# Fitting a helical minibinder to a DUF7832 domain

A tyrosine on one of the target's helices stood out at this site, with a lysine and a histidine as its neighbours and several binder side chains gathered against it. The target was a DUF7832 domain-containing protein from Flavobacteriaceae, and the binder was an 80-residue minibinder. All structures and outcomes here were predicted computationally, and none was measured.

Target sequence: MFGKLFNKKKKELKEVDESFVFDKAKYHFDSINEAELDEEQAYVHTGLFFAWVIKNDLYSEFLLEESNDEIEKTKSEQISPSELYMNWDGVLIGELLNKIGFNFAMDYFEFDNGEYVNDYEETLSSEDDPDIFRVRNNWENYHKIAKIIDNRFEKWNKNWC

Starting binder sequence: SRSVKLRIAFFQFRVNFLLDLMQGLSEERGGAVRYDEAESRRRLNEIIALYRNGQLDEGDAAYADLKRDLTAQLAAARAQ

Modelled complex:
Amino acid sequence: MFGKLFNKKKKELKEVDESFVFDKAKYHFDSINEAELDEEQAYVHTGLFFAWVIKNDLYSEFLLEESNDEIEKTKSEQISPSELYMNWDGVLIGELLNKIGFNFAMDYFEFDNGEYVNDYEETLSSEDDPDIFRVRNNWENYHKIAKIIDNRFEKWNKNWC
Amino acid sequence: SRSVKLRIAFFQFRVNFLLDLMQGLSEERGGAVRYDEAESRRRLNEIIALYRNGQLDEGDAAYADLKRDLTAQLAAARAQ
């Protein structure tokens, strides 16, 4: 009975849609240019999530084959947390994620329905003037948001079990 | 809930995403897909102005209309 209830409570993971677009940095350039901010800011919010994906081994075999050295440098914090994402021209699509990573990103990161950008703004932006485009690309900020993402992922996993 | 700045960034993101899809489809078809990018950007600017003026409900309604129209245009183009 527990195994059957456990399996019925388990959300069925969807197959990866490799062409699904989670974000492109270019979609944010209007906001960045209007505010006269550094173009890097178009990359940081998604770049920190992608660094978390890397650290948790939720990326695809395709990404591993293409970016093995940069994956290792990200895990050892030898490059900035958003650097790999920026080197991929700021394009986060389903092809870069494994099945668990894709399904988690659809539920948590996806911009219409996910809570990631809300958690990001609350955790990392200024209390006086909240702005997701004024967050430094550094490992201190990564670890602040990663703690939130870890908690979200743990809860998300329990909903499967 | 999202701040005013985050809501404006979201509107710009979504419209740019939908227009990017339309552009990609047009490129696949050698430019045969018609859509009015300039009008869509004018409506986006109106939505942003409403939000900046504190007219949030009006901005949300205008965004919903623009999103619906762009989504319908994309669906119609894909059906060709």

That tyrosine, target Y27, met F13, N16, F17 and D20 on the binder's first helix. Earlier in the same helix, L6, A9 and F10 covered a patch that included target F111, V117, I132 and F133. Charged pairs surrounded these contacts. Each round mutated the best design so far, the incumbent, and was judged against it.

## Round 1: K5Q

Incorporating K5Q was predicted to reduce affinity. Binder K5, near the start of helix 1, had formed salt bridges with target D129 and D131, despite lying near the like charge of target R134. Neutral glutamine found no stable partner, so the lost charge pairing was a likely cause. The starting design remained the incumbent.

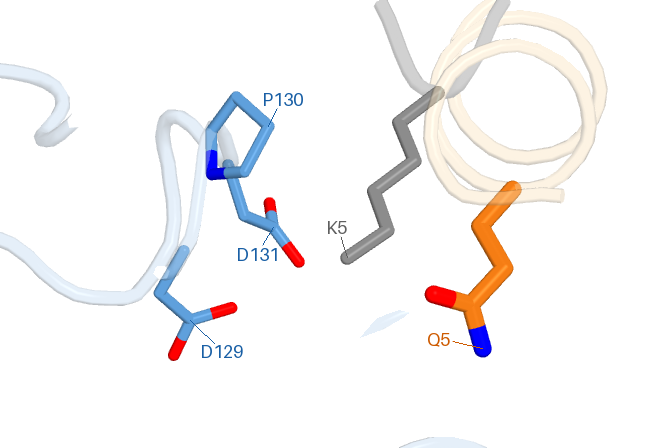
K5Q beside target D129, P130 and D131, with the old side chain gray, the new one orange and target residues blue. The close-ups each come from a single predicted structure, whose polar contacts are dashed; the text counts only contacts that most of the models share.

## Round 2: Q12M

In terms of modelled binding, Q12M was neither a gain nor a loss. Binder Q12 had rested against target S31 and hydrogen-bonded to it. Methionine kept only the packing, which suggested that the bond contributed little. The mutation was not kept.

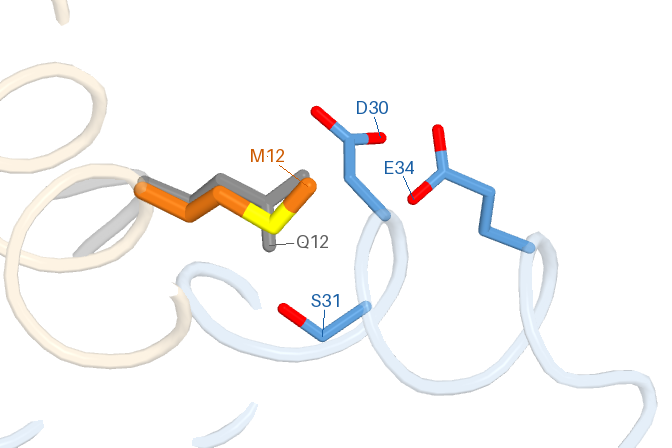
Q12M with target D30, S31 and E34.

## Round 3: F10Y/D20R

With F10Y/D20R in place, the binder was expected to bind far worse. Binder F10 had lain against target F111 and D112, while binder D20 had paired with target K24 and K26 and hydrogen-bonded to Y27. The variant could not be placed reliably, leaving its contacts unknown. Repulsion between arginine and the lysines was plausible, though neither mutation was tested alone. Both were dropped.

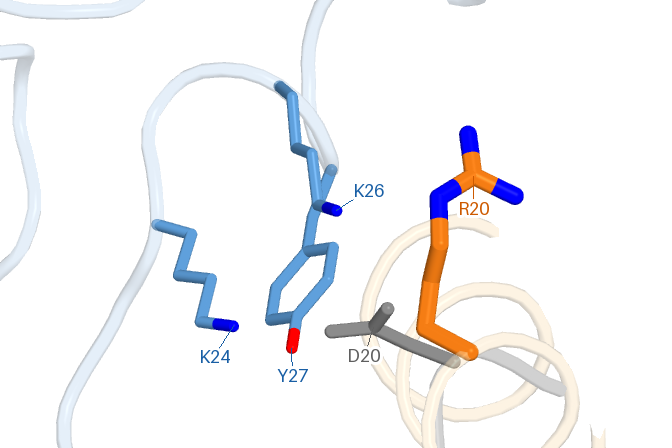
D20R, overlaid on the earlier design's pose, with target K24, K26 and Y27.

## Round 4: R2Y/F13I

Introduced into the incumbent, R2Y/F13I produced a large loss in predicted binding. R2, in the binder's opening loop, had hydrogen-bonded to target N118 and the F111 backbone. Binder F13 had nestled among target D23, Y27, H28 and F111. No dependable binding geometry emerged, so either the lost polar anchor or the lost ring could have been responsible. The incumbent stood.

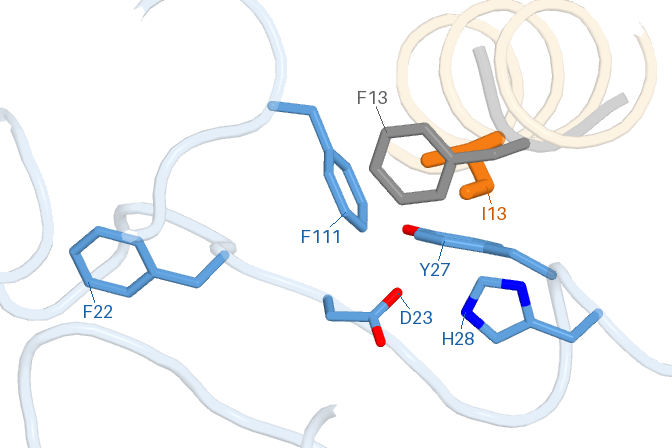
F13I with target D23, Y27, H28 and F111.

## Round 5: F13Y/N16G/F17R

Incorporating F13Y/N16G/F17R sharply reduced computed affinity. Binder Y13 preserved the ring's packing and added a hydrogen bond to the target F22 backbone. Binder R17 stayed against target Y27 and traded packing on V21 for a bond to its backbone. Glycine, however, gave up binder N16's hydrogen bonds to target Y27 and D30, and only grazed Y27. Since glycine also destabilizes helices, it was a reasonable suspect, though not an isolated one. The set was discarded.

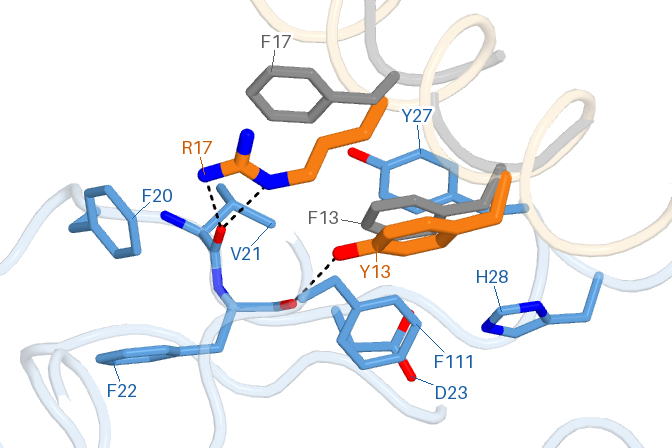
F13Y and F17R with target V21, F22, Y27, H28 and F111.

## Round 6: F13I/R14L

For predicted binding, F13I/R14L was a long step backward. Binder I13 still reached target H28 and F111, but no longer D23 or Y27. Binder L14 leaned on target F111 in place of arginine's salt bridges to E110 and D112. F13I had now featured in two large losses, hinting that this pocket preferred a broad, flat ring, although another mutation accompanied it each time. Neither change was retained.

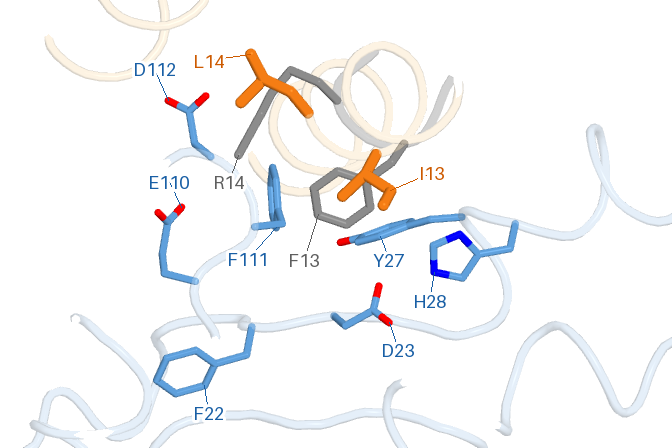
F13I and R14L with target Y27, H28, E110, F111 and D112.

## Round 7: K5P/F10W/Q12R

With K5P/F10W/Q12R in place, the binder was predicted to bind about as well as before. Proline surrendered binder K5's salt bridges, and binder W10 lay against target F111 and V117, leaving D112. Binder R12 moved from target S31 to D30 and paired with E34. Elsewhere, binder R2 and K67 gained salt bridges while R14 and R41 lost pairings. Gains may have offset losses, so the tie did not show that each mutation was harmless. The incumbent was unchanged.

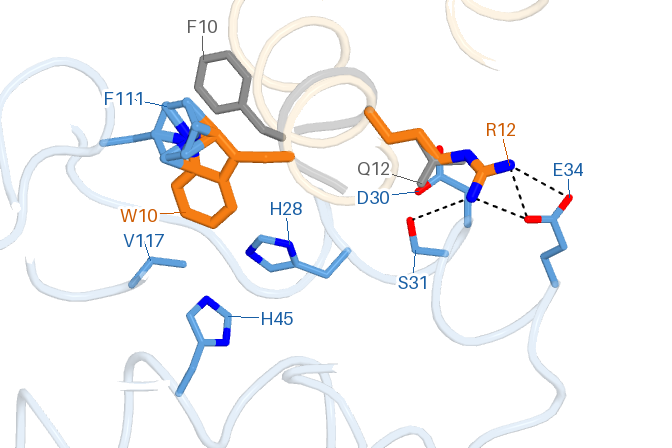
Q12R and F10W with target D30, S31, E34, F111 and V117.

## Round 8: Q12Y/F17K/R52E

Introducing Q12Y/F17K/R52E produced a gain in modelled binding. Binder Y12 spread across target D30 and S31 and hydrogen-bonded to E34. Binder K17 kept phenylalanine's packing against target V21 and Y27 and added a bond to the V21 backbone, as suits a long carbon chain with an amine tip. On helix 2, R52E replaced a salt bridge to target E34 with a nearby like charge, so it may simply have been tolerated. All three mutations entered the new incumbent.

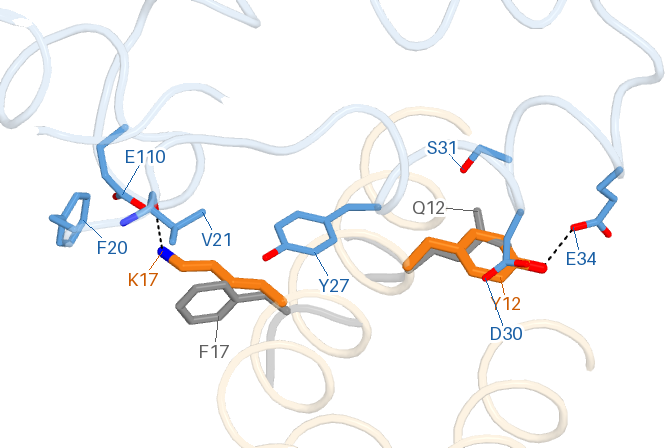
Q12Y and F17K with target V21, Y27, D30, S31 and E34.

## Round 9: N16L/K17R/R41L

Adding N16L/K17R/R41L lowered predicted affinity. Binder L16 still touched target Y27 but lacked asparagine's hydrogen bonds to the Y27 backbone and D30. Binder R17 kept the bond to target V21 but lost the packing there. On helix 2, binder R41 had only brushed target D30, and leucine made no lasting contact. As in round 5, losing N16 coincided with arginine at 17, so their effects could not be separated. The set was rejected.

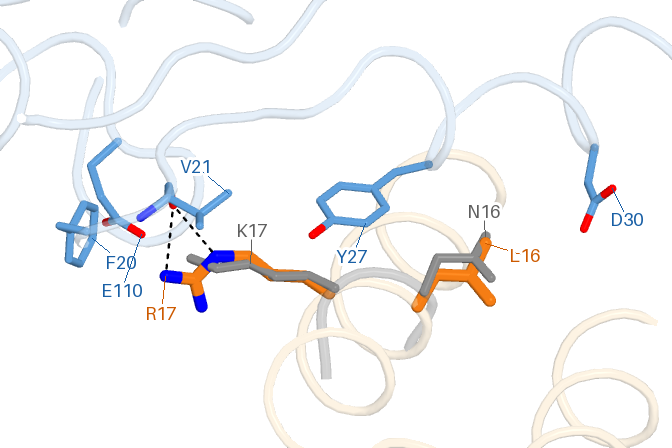
K17R and N16L with target V21, Y27 and D30.

## Round 10: A9L/D20F

In computed binding, A9L/D20F fell far behind the incumbent and was dropped. Binder A9 had sat against target F133, and binder D20 against target K24, K26 and Y27. The variant had no trustworthy placement. Both designs lacking D20 had fared very poorly, consistent with a need for an acid beside those lysines, although leucine could also have contributed.

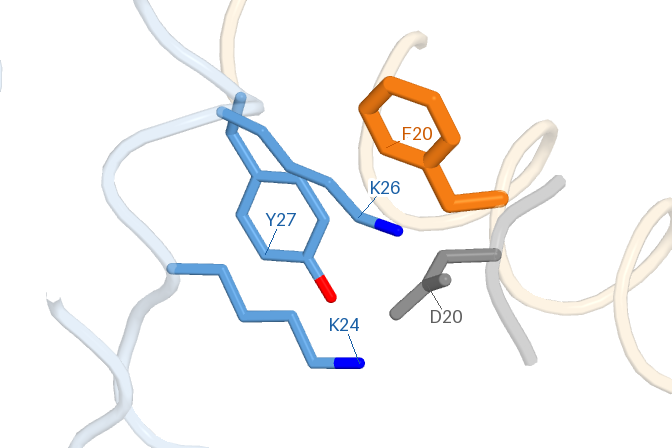
D20F with target K24, K26 and Y27.

## Round 11: F13Y

With F13Y alone, the binder was expected to bind about the same. Tyrosine stayed against target Y27, H28 and F111, exchanging contact with D23 for a hydrogen bond to the F22 backbone. Binder Y12 lost its bond to target E34. The pocket apparently accepted either ring, making F13Y an unlikely cause of the loss in round 5. The incumbent kept F13.

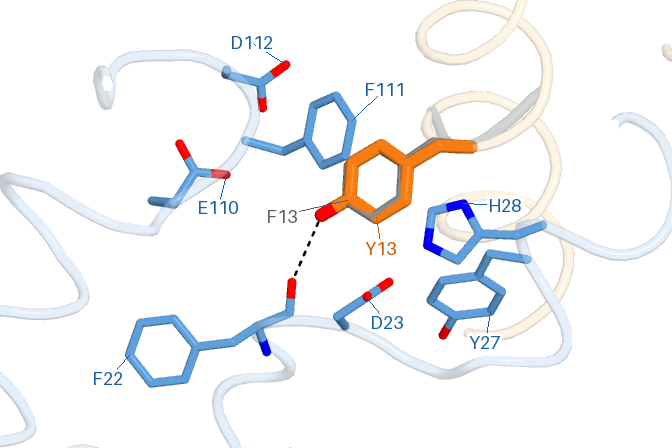
F13Y with target F22, D23, Y27, H28 and F111.

## Round 12: Y12H

Placed in the incumbent, Y12H produced no net change in predicted binding. Histidine reproduced tyrosine's packing against target D30 and S31 and its hydrogen bond to E34, suggesting that either polar ring suited this surface. Binder Y12 stayed.

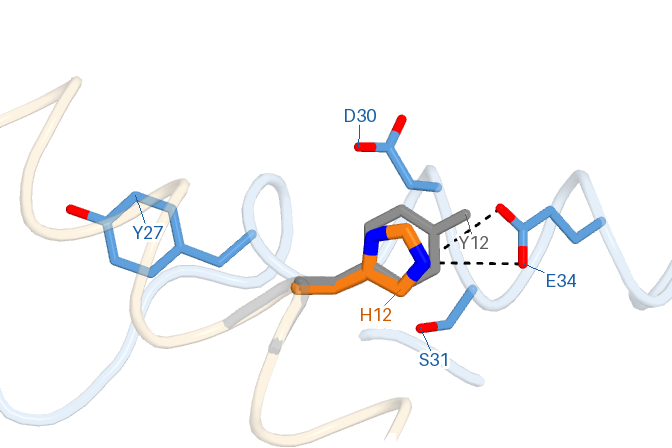
Y12H with target Y27, D30, S31 and E34.

## Round 13: A9R/N45D

Incorporating A9R/N45D boosted predicted affinity. Binder R9 kept alanine's contact with target F133 and reached farther, hydrogen-bonding to S31 and forming a salt bridge with D131. Binder position 45, on helix 2, had no persistent target contact before or after. Arginine beside the target's acidic loop was therefore the likelier explanation, though it was not tested alone. Both mutations were carried forward.

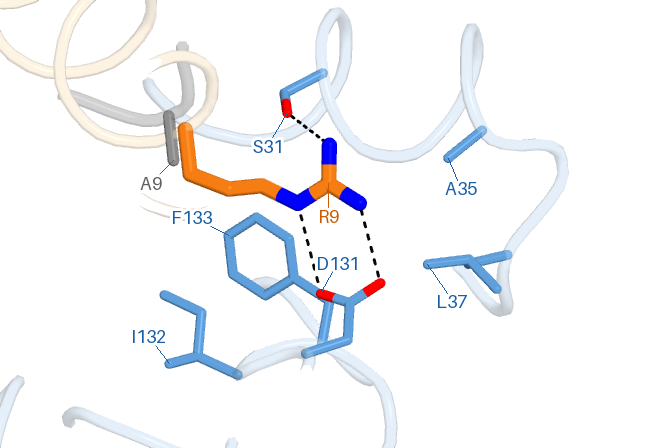
A9R with target S31, D131, I132 and F133.

## Round 14: S40A/Y63F

In terms of modelled binding, S40A/Y63F was an improvement over the incumbent. Neither position, on binder helices 2 and 3 respectively, engaged the target in either form. Binder K67 gained a salt bridge with target D112, but contacts at the mutated sites did not explain the result. An indirect effect on the fold was possible, since alanine favors helices. Both were kept.

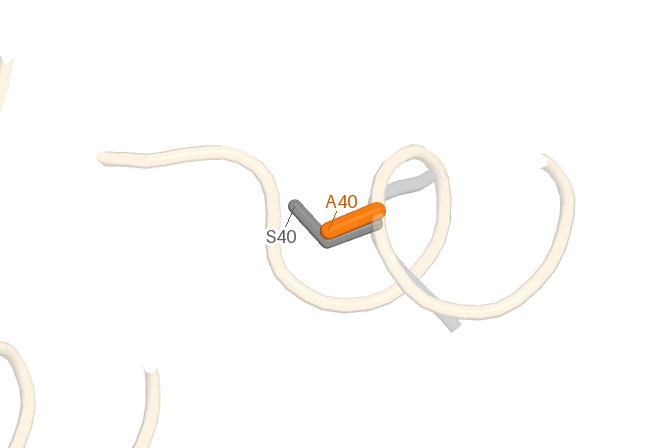
S40A, with no target residue near enough to be drawn.

## Round 15: K5V/Y12T

Carrying K5V/Y12T, the binder was predicted to bind worse. Valine lost binder K5's salt bridges and merely skimmed target P130 and D131. Threonine scarcely reached target D30 and S31, which binder Y12 had covered. The lost charge echoed round 1, although reduced packing or the modest helix preference of these branched residues might also have mattered. The incumbent held.

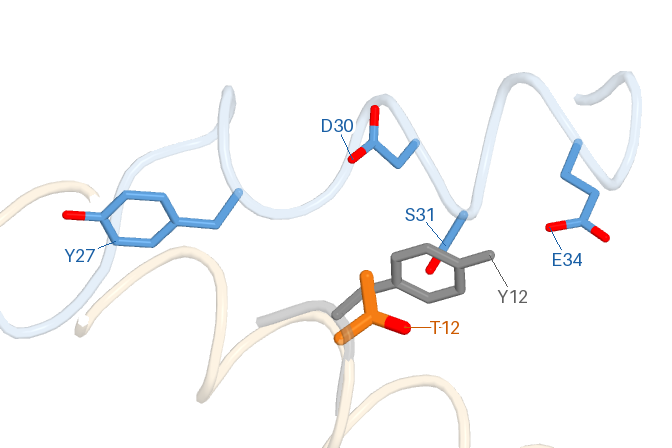
Y12T with target Y27, D30, S31 and E34.

## Round 16: R14F

Introduced into the incumbent, R14F produced a gain in computed binding. Binder R14 had formed a salt bridge with target D112, whereas phenylalanine made no consistent target contact. Binder L6 newly touched target N118, but the contacts offered no clear explanation. The mutation was adopted.

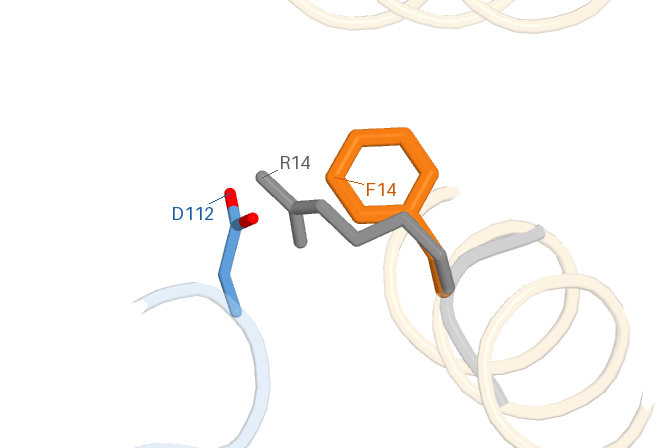
R14F with target D112.

## Round 17: K17F

Incorporating K17F, a return to the starting residue, reduced predicted affinity. Phenylalanine still lay against target V21 and Y27 but could not hydrogen-bond to the V21 backbone. Binder R2 and L6 also lost contacts around target F111. This single change supported a contribution from lysine in round 8, probably through that backbone bond. Binder K17 was retained.

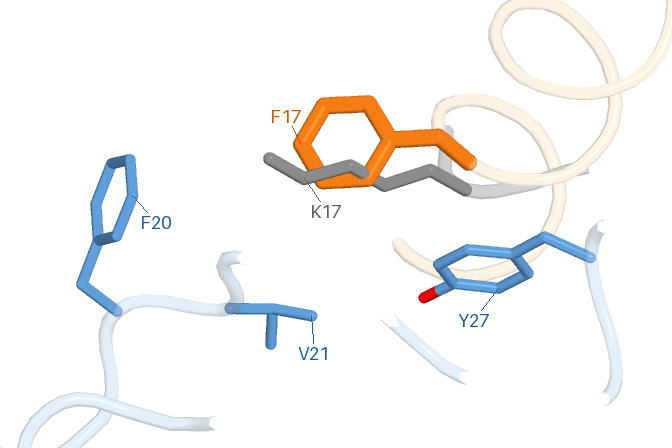
K17F with target F20, V21 and Y27.

## Round 18: F10Y/F13E

For expected binding, F10Y/F13E was a step backward. Binder Y10 stayed on target F111 and hydrogen-bonded to D112 instead of packing against it. Binder E13 still touched target H28 and F111, but lost Y27 and brought a negative charge near D23. That mismatch seemed the likelier cause, though F10Y was never tested alone. Neither was kept.

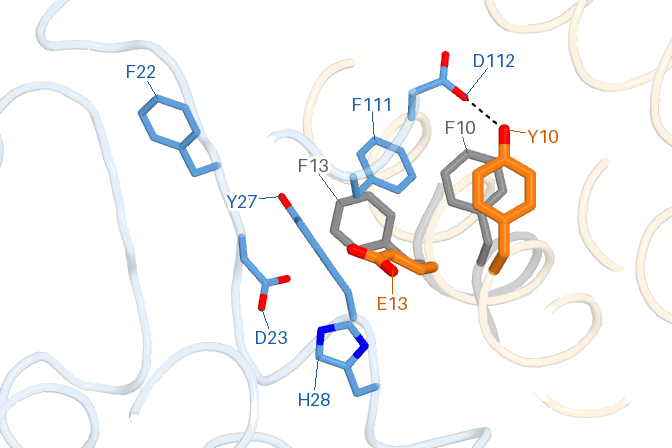
F13E and F10Y with target D23, Y27, H28, F111 and D112.

## The resulting design

The best design came from round 16 and carried A9R/Q12Y/R14F/F17K/S40A/N45D/R52E/Y63F. It was predicted to bind far better than the start, with a confidently modelled interface.

Final binder sequence: SRSVKLRIRFFYFFVNKLLDLMQGLSEERGGAVRYDEAEARRRLDEIIALYENGQLDEGDAAFADLKRDLTAQLAAARAQ

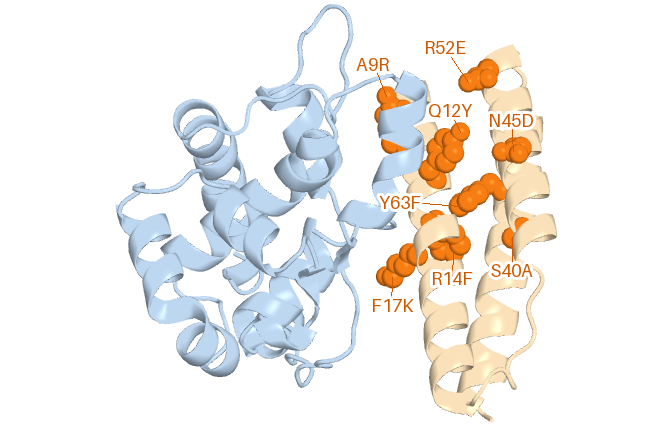
The final complex, with the target pale blue, the binder pale orange and side chains that differ from the start as orange spheres.

## What this target wants from a binder

The predictions favored a helix with an aromatic center and charged ends matched to the target. At binder position 13, phenylalanine or tyrosine suited the pocket formed by target Y27, H28 and F111. Binder L6 and F10 extended that packing, while R2 and S3 added hydrogen bonds, although none of these four was tested alone.

Toward the helix's start, the favored designs had K5 and R9 facing the target's acidic D129–D131 loop. Farther along, they had a polar ring at 12 over target D30 and S31, N16 bonding to target Y27 and D30, K17 reaching the target V21 backbone, and D20 meeting target K24 and K26. Single mutations supported binder K5 and K17, whereas the case for R9, N16 and D20 rested on combined changes.

The predictions disfavored designs with isoleucine or glutamate at binder position 13, glycine or leucine at 16, or arginine or phenylalanine at 20, and usually those without the charge at 5. Not every salt bridge was worth preserving: at binder position 14, they preferred a phenylalanine with no lasting target contact to an arginine paired with target D112.